Side-chain preferences of a minibinder against bacterial ribosomal protein bS18

The surface that the binder covers on bS18, a protein of the bacterial small ribosomal subunit, consists mostly of loops. It takes in the end of a helix, the C-terminal stretch that follows it, and a loop from earlier in the chain. The binder is a miniprotein of 76 residues, with three helices contributing to the interface. All structures and effects on binding described here are computed rather than measured, and they may be mistaken.

Target sequence: MNQTTTDKHCHFCVNQLDKVDWKDIPTLQRFMSHYNRIVPGRRTGLCAKHQRKVTRAIKRAREMGLMPFVRK

Starting binder sequence: SLAEARRYRKRIKELKKLNAKYFADFDNASPARRRKVYQIRIEAVKLHKKLYPNDKVLQRLFDARIKQLEELVAAQ

Folding the sequences together gives this model.
Amino acid sequence: MNQTTTDKHCHFCVNQLDKVDWKDIPTLQRFMSHYNRIVPGRRTGLCAKHQRKVTRAIKRAREMGLMPFVRK
Amino acid sequence: SLAEARRYRKRIKELKKLNAKYFADFDNASPARRRKVYQIRIEAVKLHKKLYPNDKVLQRLFDARIKQLEELVAAQ
């Protein structure tokens, strides 16, 4: 269930990318809303595994000063 | 060195606290206060650059972020 079939629309599953690269700012920005919030999983189309990895990657990019925090 | 890296990380933590102080009530902030917020962020990114001197990808990303922030300072 949480493999390729549930992940047909997950960007990372479709492209066979297991790792989420926190340095890949353009890709991470796809999963950010206006006001710089992380978009919830239903709206991203990401599987649960990759949503968690994207969330961690975005938080890491924020800590490194490469992405703003919410409303910043 | 490890000692330098610890100093940079400590300063980054201090800048994070300072950013939070100046970002309070940002919607009502004067242009000078807004400039200060962006300048604090610039200093923090410059310190991150010193932590990863051999990472070409990160250096390019940090430079782009600094330029973006400098444009924000100038626009205030």
């Amino acid at each position: 269930m949480n493999q390729t079939t549930t992940d047909k629309h997950c960007h990372f599953c479709v492209n066979q990318l297991d790792k989420v690269d926190w340095k890949d700012i353009p890709t991470l920005q796809r999963f950010m809303s206006h006001y710089n919030r992380i978009v919830p999983g239903r709206r991203t189309g990401l599987c649960a595994k990759h949503q968690r990895k994207v969330t961690r990657a975005i938080k890491r990019a924020r800590e490194m000063g490469l992405m703003p925090f919410v409303r910043k | 060195s490890l000692a330098e890296a610890r100093r940079y990380r400590k300063r980054i933590k201090e800048l994070k606290k300072l950013n939070a102080k100046y970002f309070a009530d940002f919607d009502n902030a004067s242009p000078a206060r807004r400039r200060k917020v962006y300048q604090i962020r610039i200093e923090a990114v410059k310190l991150h650059k010193k932590l990863y001197p051999n990472d070409k990808v990160l250096q390019r990303l940090f430079d782009a972020r600094i330029k973006q922030l400098e444009e924000l300072v100038a626009a205030q």

In each round a script applies one or two mutations to the working design, the best variant so far, which is replaced only when a new variant ranks above it. Residues of bS18 are always marked as the target's, and all others belong to the binder.

Round 1 tests H48L/R65Y. H48, in helix 2, lies against target M64 and hydrogen-bonds to the backbone of target E63 and M64, while R65, in helix 3, grazes target G65, L66 and P68. The predicted interface after H48L/R65Y is far less stable, and the starting design stays. The variant cannot be placed reliably on the target, so there are no new contacts to interpret, and neither mutation can be blamed alone.

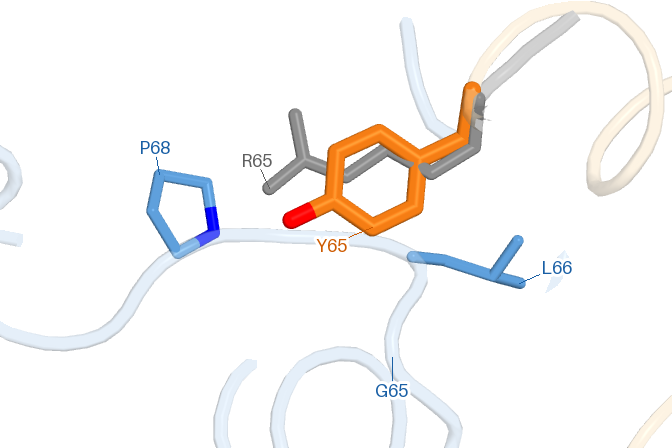
R65Y near target G65, L66 and P68, with the variant laid onto the earlier pose, the old side chain in gray, the new one in orange and target residues in blue. Only one of the repeated predictions is pictured each time, with dashes for its possible hydrogen bonds; only those that persist from model to model count as bonds in the text.

Round 2 reverses a charge in helix 2 with R41E, where the arginine rests against target K72. The variant's predicted affinity increases, and R41E is carried forward. E41 now lies against target F69, as do K16 and N19, and R65 settles on target P68, although F23 loses target K72. Removing a positive charge beside the target's basic tail probably lets that segment sit more favorably.

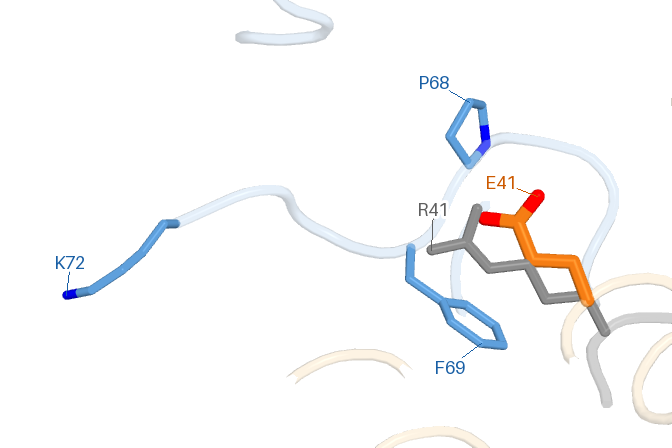
R41E with target P68, F69 and K72.

Round 3 combines E41M/F62R. E41 touches target F69, and F62, in helix 3, covers target M64 and L66. In silico, affinity declines sharply relative to the working design. No dependable binding mode emerges. Burying a charged arginine against nonpolar side chains is a likely cost, but it cannot be separated from the loss of the glutamate.

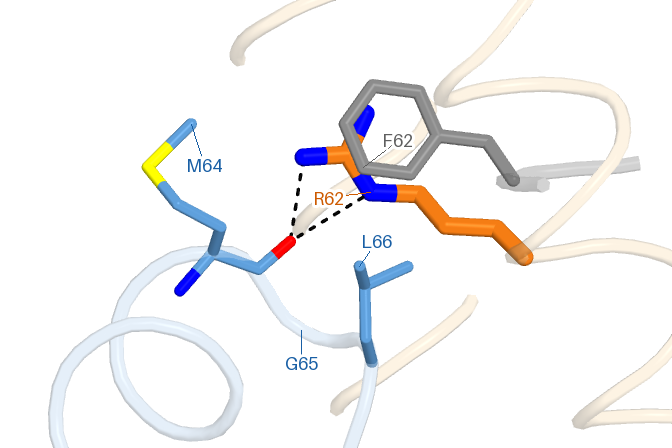
F62R beside target M64, G65 and L66.

Round 4 tests H48L/L58W. H48 bonds to the backbone of target E63 and touches target M64, while L58, in helix 3, sits against target W22 and K23. According to the prediction, this variant binds far worse than the working design. Its position on the target is uncertain. H48L is shared with round 1, which casts suspicion on it, but each time it accompanies a bulky aromatic substitution that could be responsible.

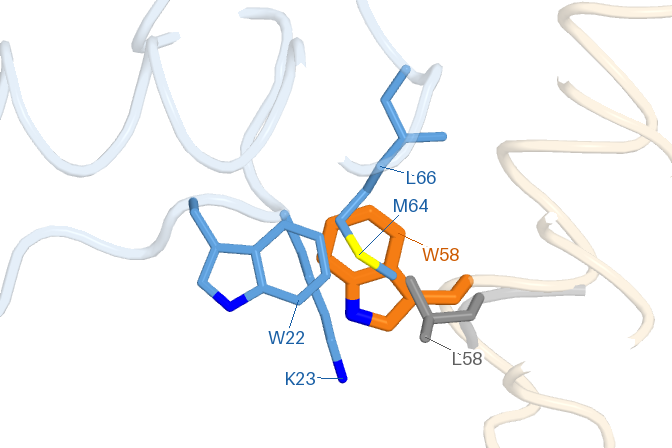
L58W laid onto the earlier pose, with target W22, K23, M64 and L66.

Round 5 makes F23L in helix 1, where the phenylalanine leans on target R71. The modelled interface is plausibly as stable as before, and the working design is unchanged. L23 only brushes target F69 and V70, while E41 gains a hydrogen bond to the backbone of target F69. The ring's contact seems dispensable, or else the new bond offsets its loss.

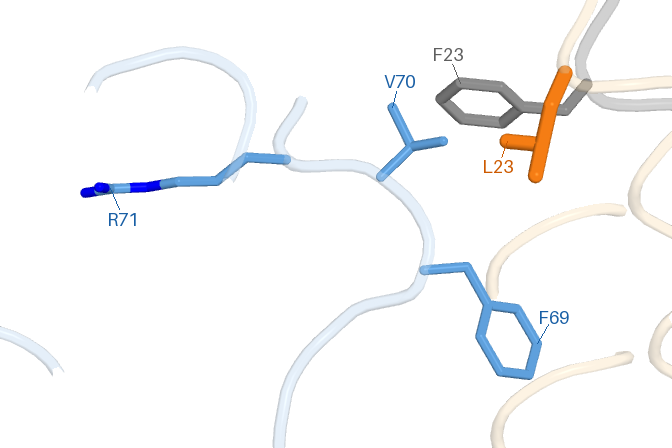
F23L with target F69, V70 and R71.

Round 6 introduces L61V, shortening a helix 3 side chain that spans target K23 and L66. The variant's computed affinity decreases. V61 reaches target L66 but no longer target K23, and R65 leaves target P68. New hydrogen bonds from K16 and R65 to the target backbone evidently do not compensate, which suggests that the reach of leucine matters.

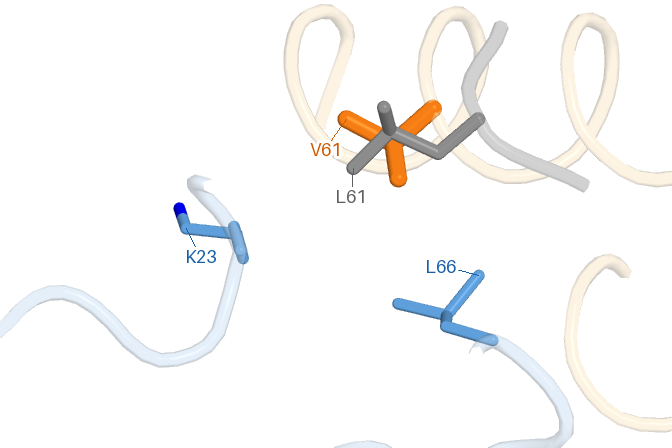
L61V with target K23 and L66.

Round 7 tests H48F, replacing the histidine that touches target M64 and bonds to the backbone of target E63. In silico, affinity improves over the working design, which now carries R41E/H48F. F48 lies across target M64 and G65, and K16 takes up a hydrogen bond to the backbone of target E63. A flat, nonpolar ring probably suits the methionine and the exposed backbone at the glycine, while the lysine supplies the polar partner.

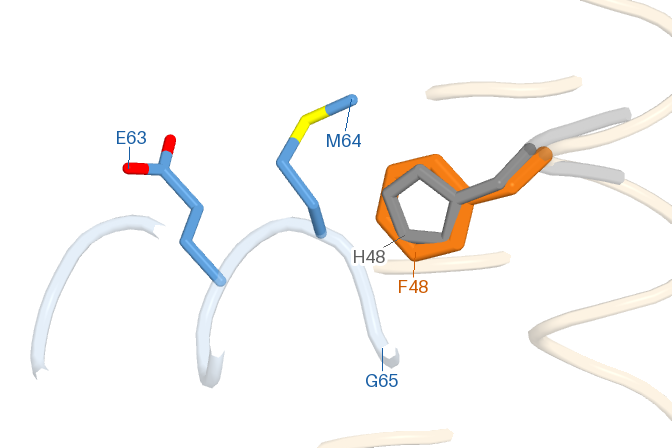
H48F beside target E63, M64 and G65.

Round 8 pairs F23Y/E41I, at positions that touch target R71 and F69 respectively. The prediction has this variant binding worse than the working design. Y23 contacts target F69 and R71, and its backbone hydrogen-bonds to that of target K72. K16 and D27 form salt bridges with target E63 and R71 respectively. However, I41 finds no lasting partner, A44 loses target F69 and R65 loses target P68, and these losses may outweigh the gains.

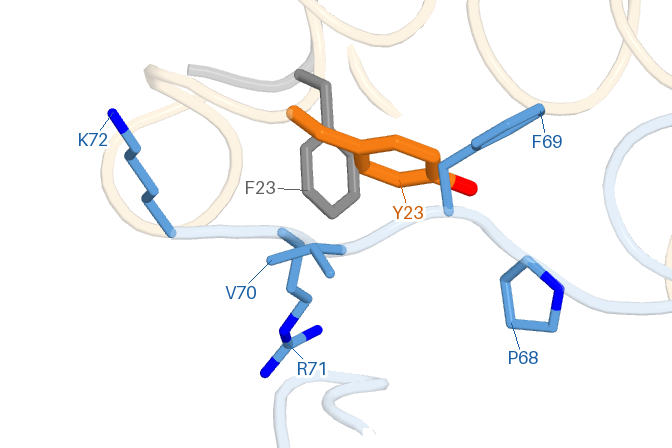
F23Y with target P68, F69, V70, R71 and K72.

Round 9 makes E41I alone, removing the glutamate that rests on target F69. The modelled interface is plausibly less stable than that of the working design. I41 again makes no persistent contact, the same salt bridges appear, and the same packing on target P68 and F69 disappears. E41I is therefore sufficient for a decline like that of round 8, perhaps because a branched, uncharged side chain holds the basic tail less well.

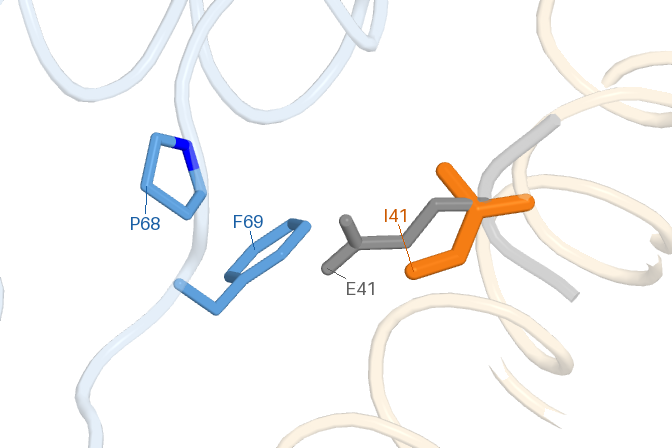
E41I with target P68 and F69.

Round 10 tests Y38N, at a helix 2 position with no regular contact with the target. Predicted affinity is maintained, and the mutation is not adopted. N38 is equally detached, as fits a position outside the interface.

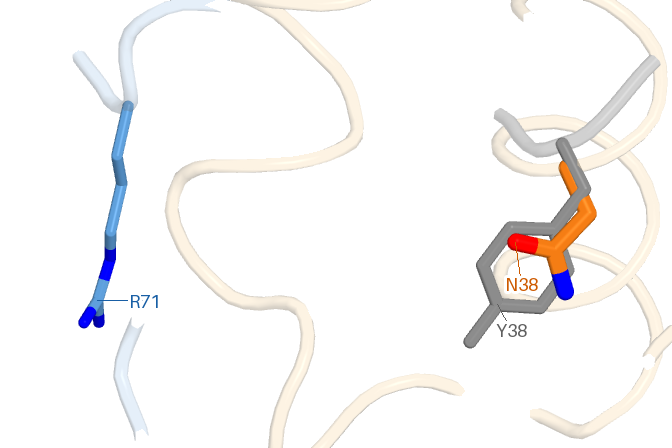
Y38N shown with target R71.

Round 11 introduces L61W, enlarging the residue that lies on target K23 and L66. In silico, affinity falls far below that of the working design. The complex has no well-defined arrangement, so crowding by the indole is only an inference. Together with L61V, the result suggests a narrow size range at this position.

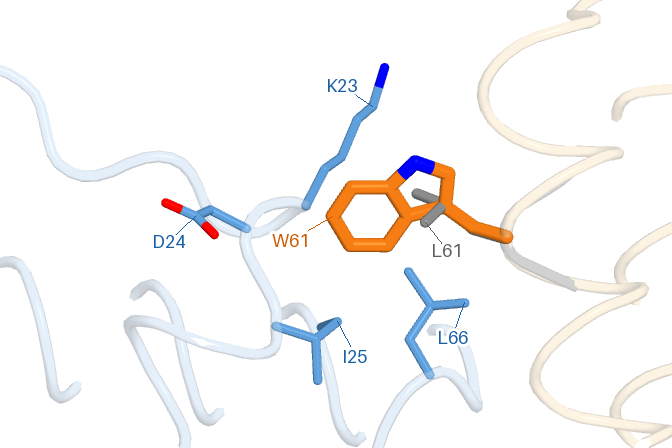
L61W laid onto the earlier pose, with target K23, D24, I25 and L66.

Round 12 makes R65W, where the arginine runs along target L66 and P68. According to the prediction, the variant binds far worse than the working design. It cannot be positioned with confidence. A rigid ring may not fit where a flexible, charged chain follows the target loop, which would also be consistent with the variant containing R65Y in round 1.

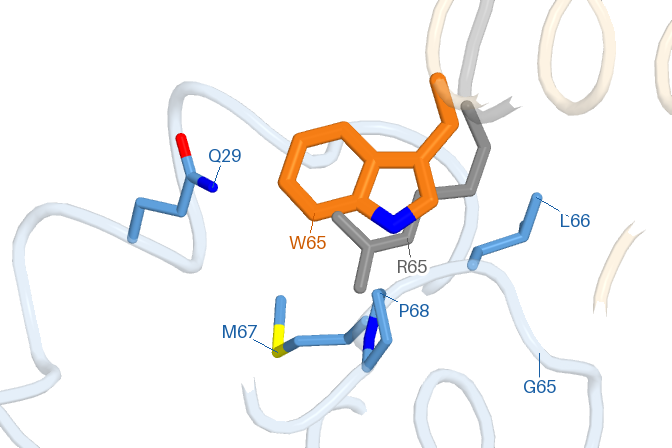
R65W with target Q29, G65, L66, M67 and P68.

Round 13 tests A44I in helix 2, where the alanine touches target F69. The computed interface is plausibly as stable as before, and alanine is retained. I44 has no consistent contact, and K16, N19 and E41 also part from target F69. The contacts do not explain why these losses cost so little.

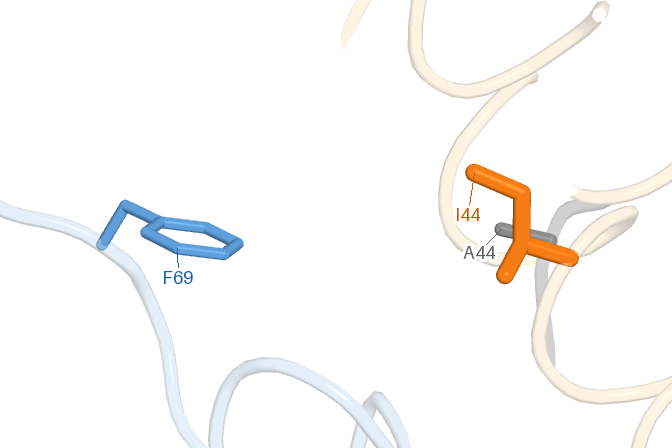
A44I with target F69.

Round 14 introduces F48W, enlarging the ring that covers target M64 and G65. The variant's predicted affinity decreases. W48 hydrogen-bonds to the backbone of target E63 and lies against target E63 and M64, but leaves target G65. F26 and D27 engage target R71, while N19, E41 and A44 lose target F69. The larger ring appears to shift the target's tail, at a cost that its hydrogen bond does not repay.

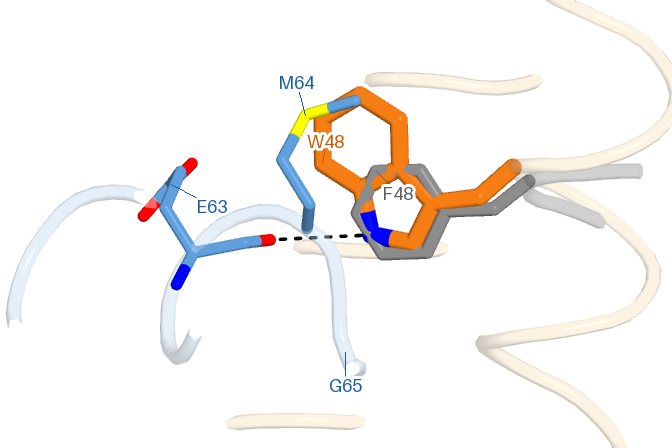
F48W beside target E63, M64 and G65.

Round 15 makes L58M, at the leucine resting on target W22 and K23. In silico, affinity is on par with the working design, which keeps its leucine. M58 touches the same residues, so a flexible nonpolar chain of similar volume seems to serve equally well.

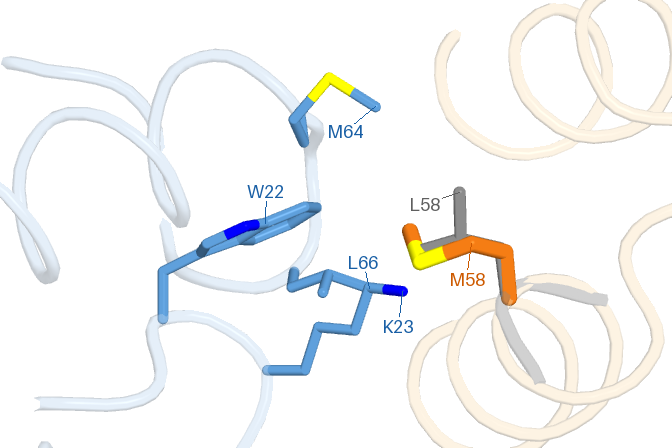
L58M with target W22, K23, M64 and L66.

Round 16 tests L58F at the same contact with target W22 and K23. The variant is predicted to bind worse than the working design. F58 keeps these partners and adds target M64, so lost contacts are not the explanation. The broad, stiff ring may simply fit this space less comfortably.

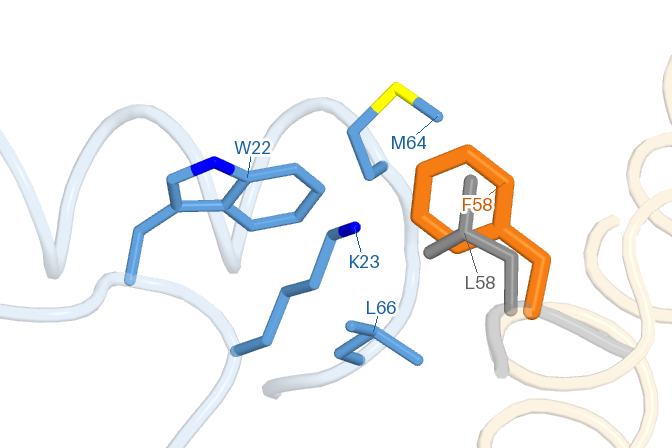
L58F with target W22, K23, M64 and L66.

Round 17 introduces V45S in helix 2, where the valine sits against target G65. The predicted interface after V45S is far less stable. S45 holds no lasting contact, K16 and N19 lose target F69, and F23 loses target R71, although V57 now meets target K23. A small polar side chain probably leaves a gap in the nonpolar surface that supports the target's tail.

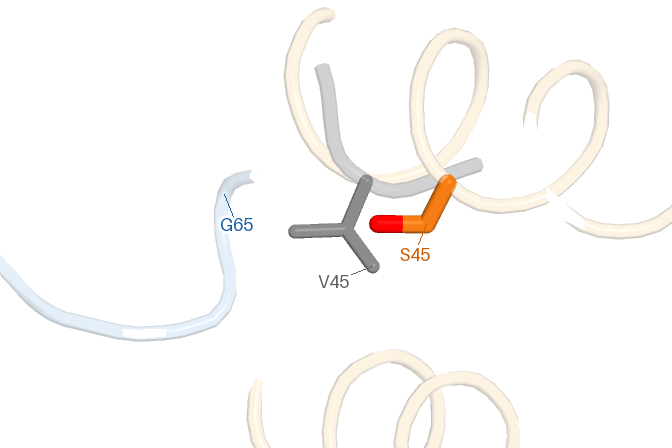
V45S with target G65.

Round 18 combines F23S/F62Y, replacing phenylalanines that touch target R71 and L66 respectively. Computed affinity increases, and both mutations enter the working design. Y62 stays on target L66 and adds a hydrogen bond to the backbone of target M64. S23 still touches target R71, now joined by F26, and F48 reaches target F69, while E41 leaves target F69 and V45 leaves target G65. The tyrosine's new bond is an attractive explanation, but neither mutation is tested alone.

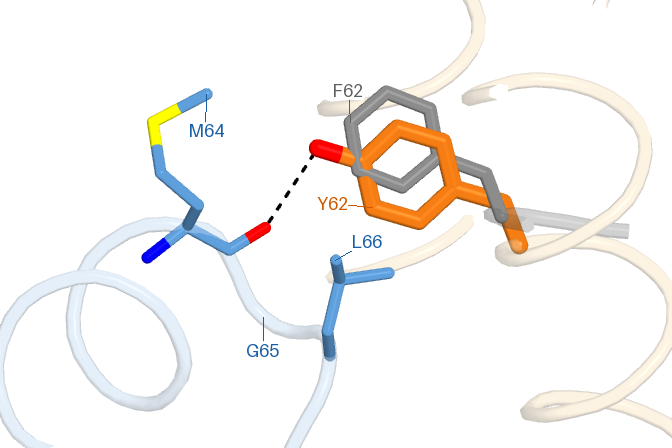
F62Y beside target M64, G65 and L66.

Round 19 tests L58V/R65K. L58 lies against target W22 and K23, and R65 against target P68. In silico, affinity declines steeply relative to the working design. V58 retains only target W22, and K65 merely skims target L66, M67 and P68. K16 loses its bond to the backbone of target E63, and F48 moves from target F69 to target E63. Both replacements have less reach, and either or both may loosen the hold of helix 3.

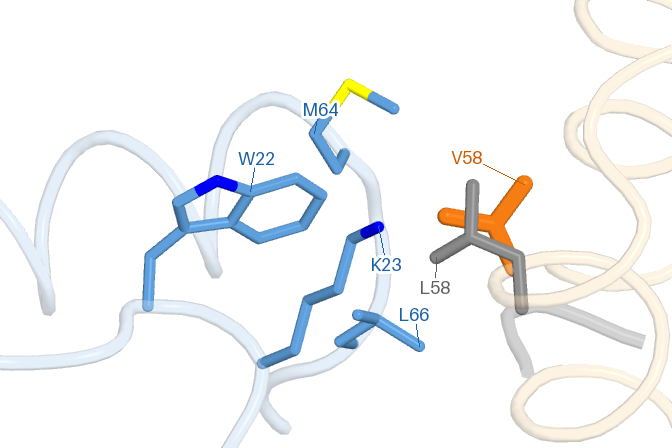
L58V with target W22, K23, M64 and L66.

The best design overall is that of round 18, which carries F23S/R41E/H48F/F62Y and is predicted to bind far better than the start.

Its sequence is: SLAEARRYRKRIKELKKLNAKYSADFDNASPARRRKVYQIEIEAVKLFKKLYPNDKVLQRLYDARIKQLEELVAAQ

Its interface is modelled with confidence. F48, Y52 and Y62 gather around target M64, while L58 and L61 together cover target W22, K23 and L66. K16, N19, A44 and F48 surround target F69, and D27 touches target Y35. Salt bridges join D55 to target K23 and E41 to target R71.

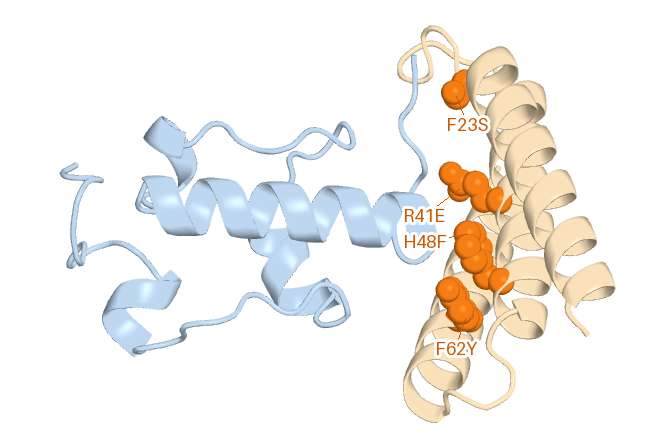
The whole final complex, with the target in pale blue, the binder in pale orange and side chains that differ from the start as orange spheres.

The predictions favor a binder that offers this target a closely fitted nonpolar center, with hydrogen-bond donors for the backbone of target E63 and M64 and acidic residues near its basic side chains. Helices 2 and 3 carry most of that interface. Position 48 does best with phenylalanine, ahead of histidine and tryptophan, and position 41 with glutamate, ahead of arginine and isoleucine. Position 58 prefers leucine or methionine, position 61 leucine, position 45 valine over serine, and position 65 arginine. At position 62 an aromatic ring is favored, with tyrosine ranking highest in the company of S23. Positions 23, 38 and 44 tolerate the single substitutions tried.

The predictions argue against bulky rings at positions 58, 61 and 65, a shorter side chain at 61, and a small polar one at 45. They also disfavor leucine at 48, valine at 58, arginine at 62 and lysine at 65, although that evidence comes only from paired mutations. On this surface, a side chain of matching size and shape is expected to do more than an extra salt bridge or hydrogen bond gained at the expense of fit.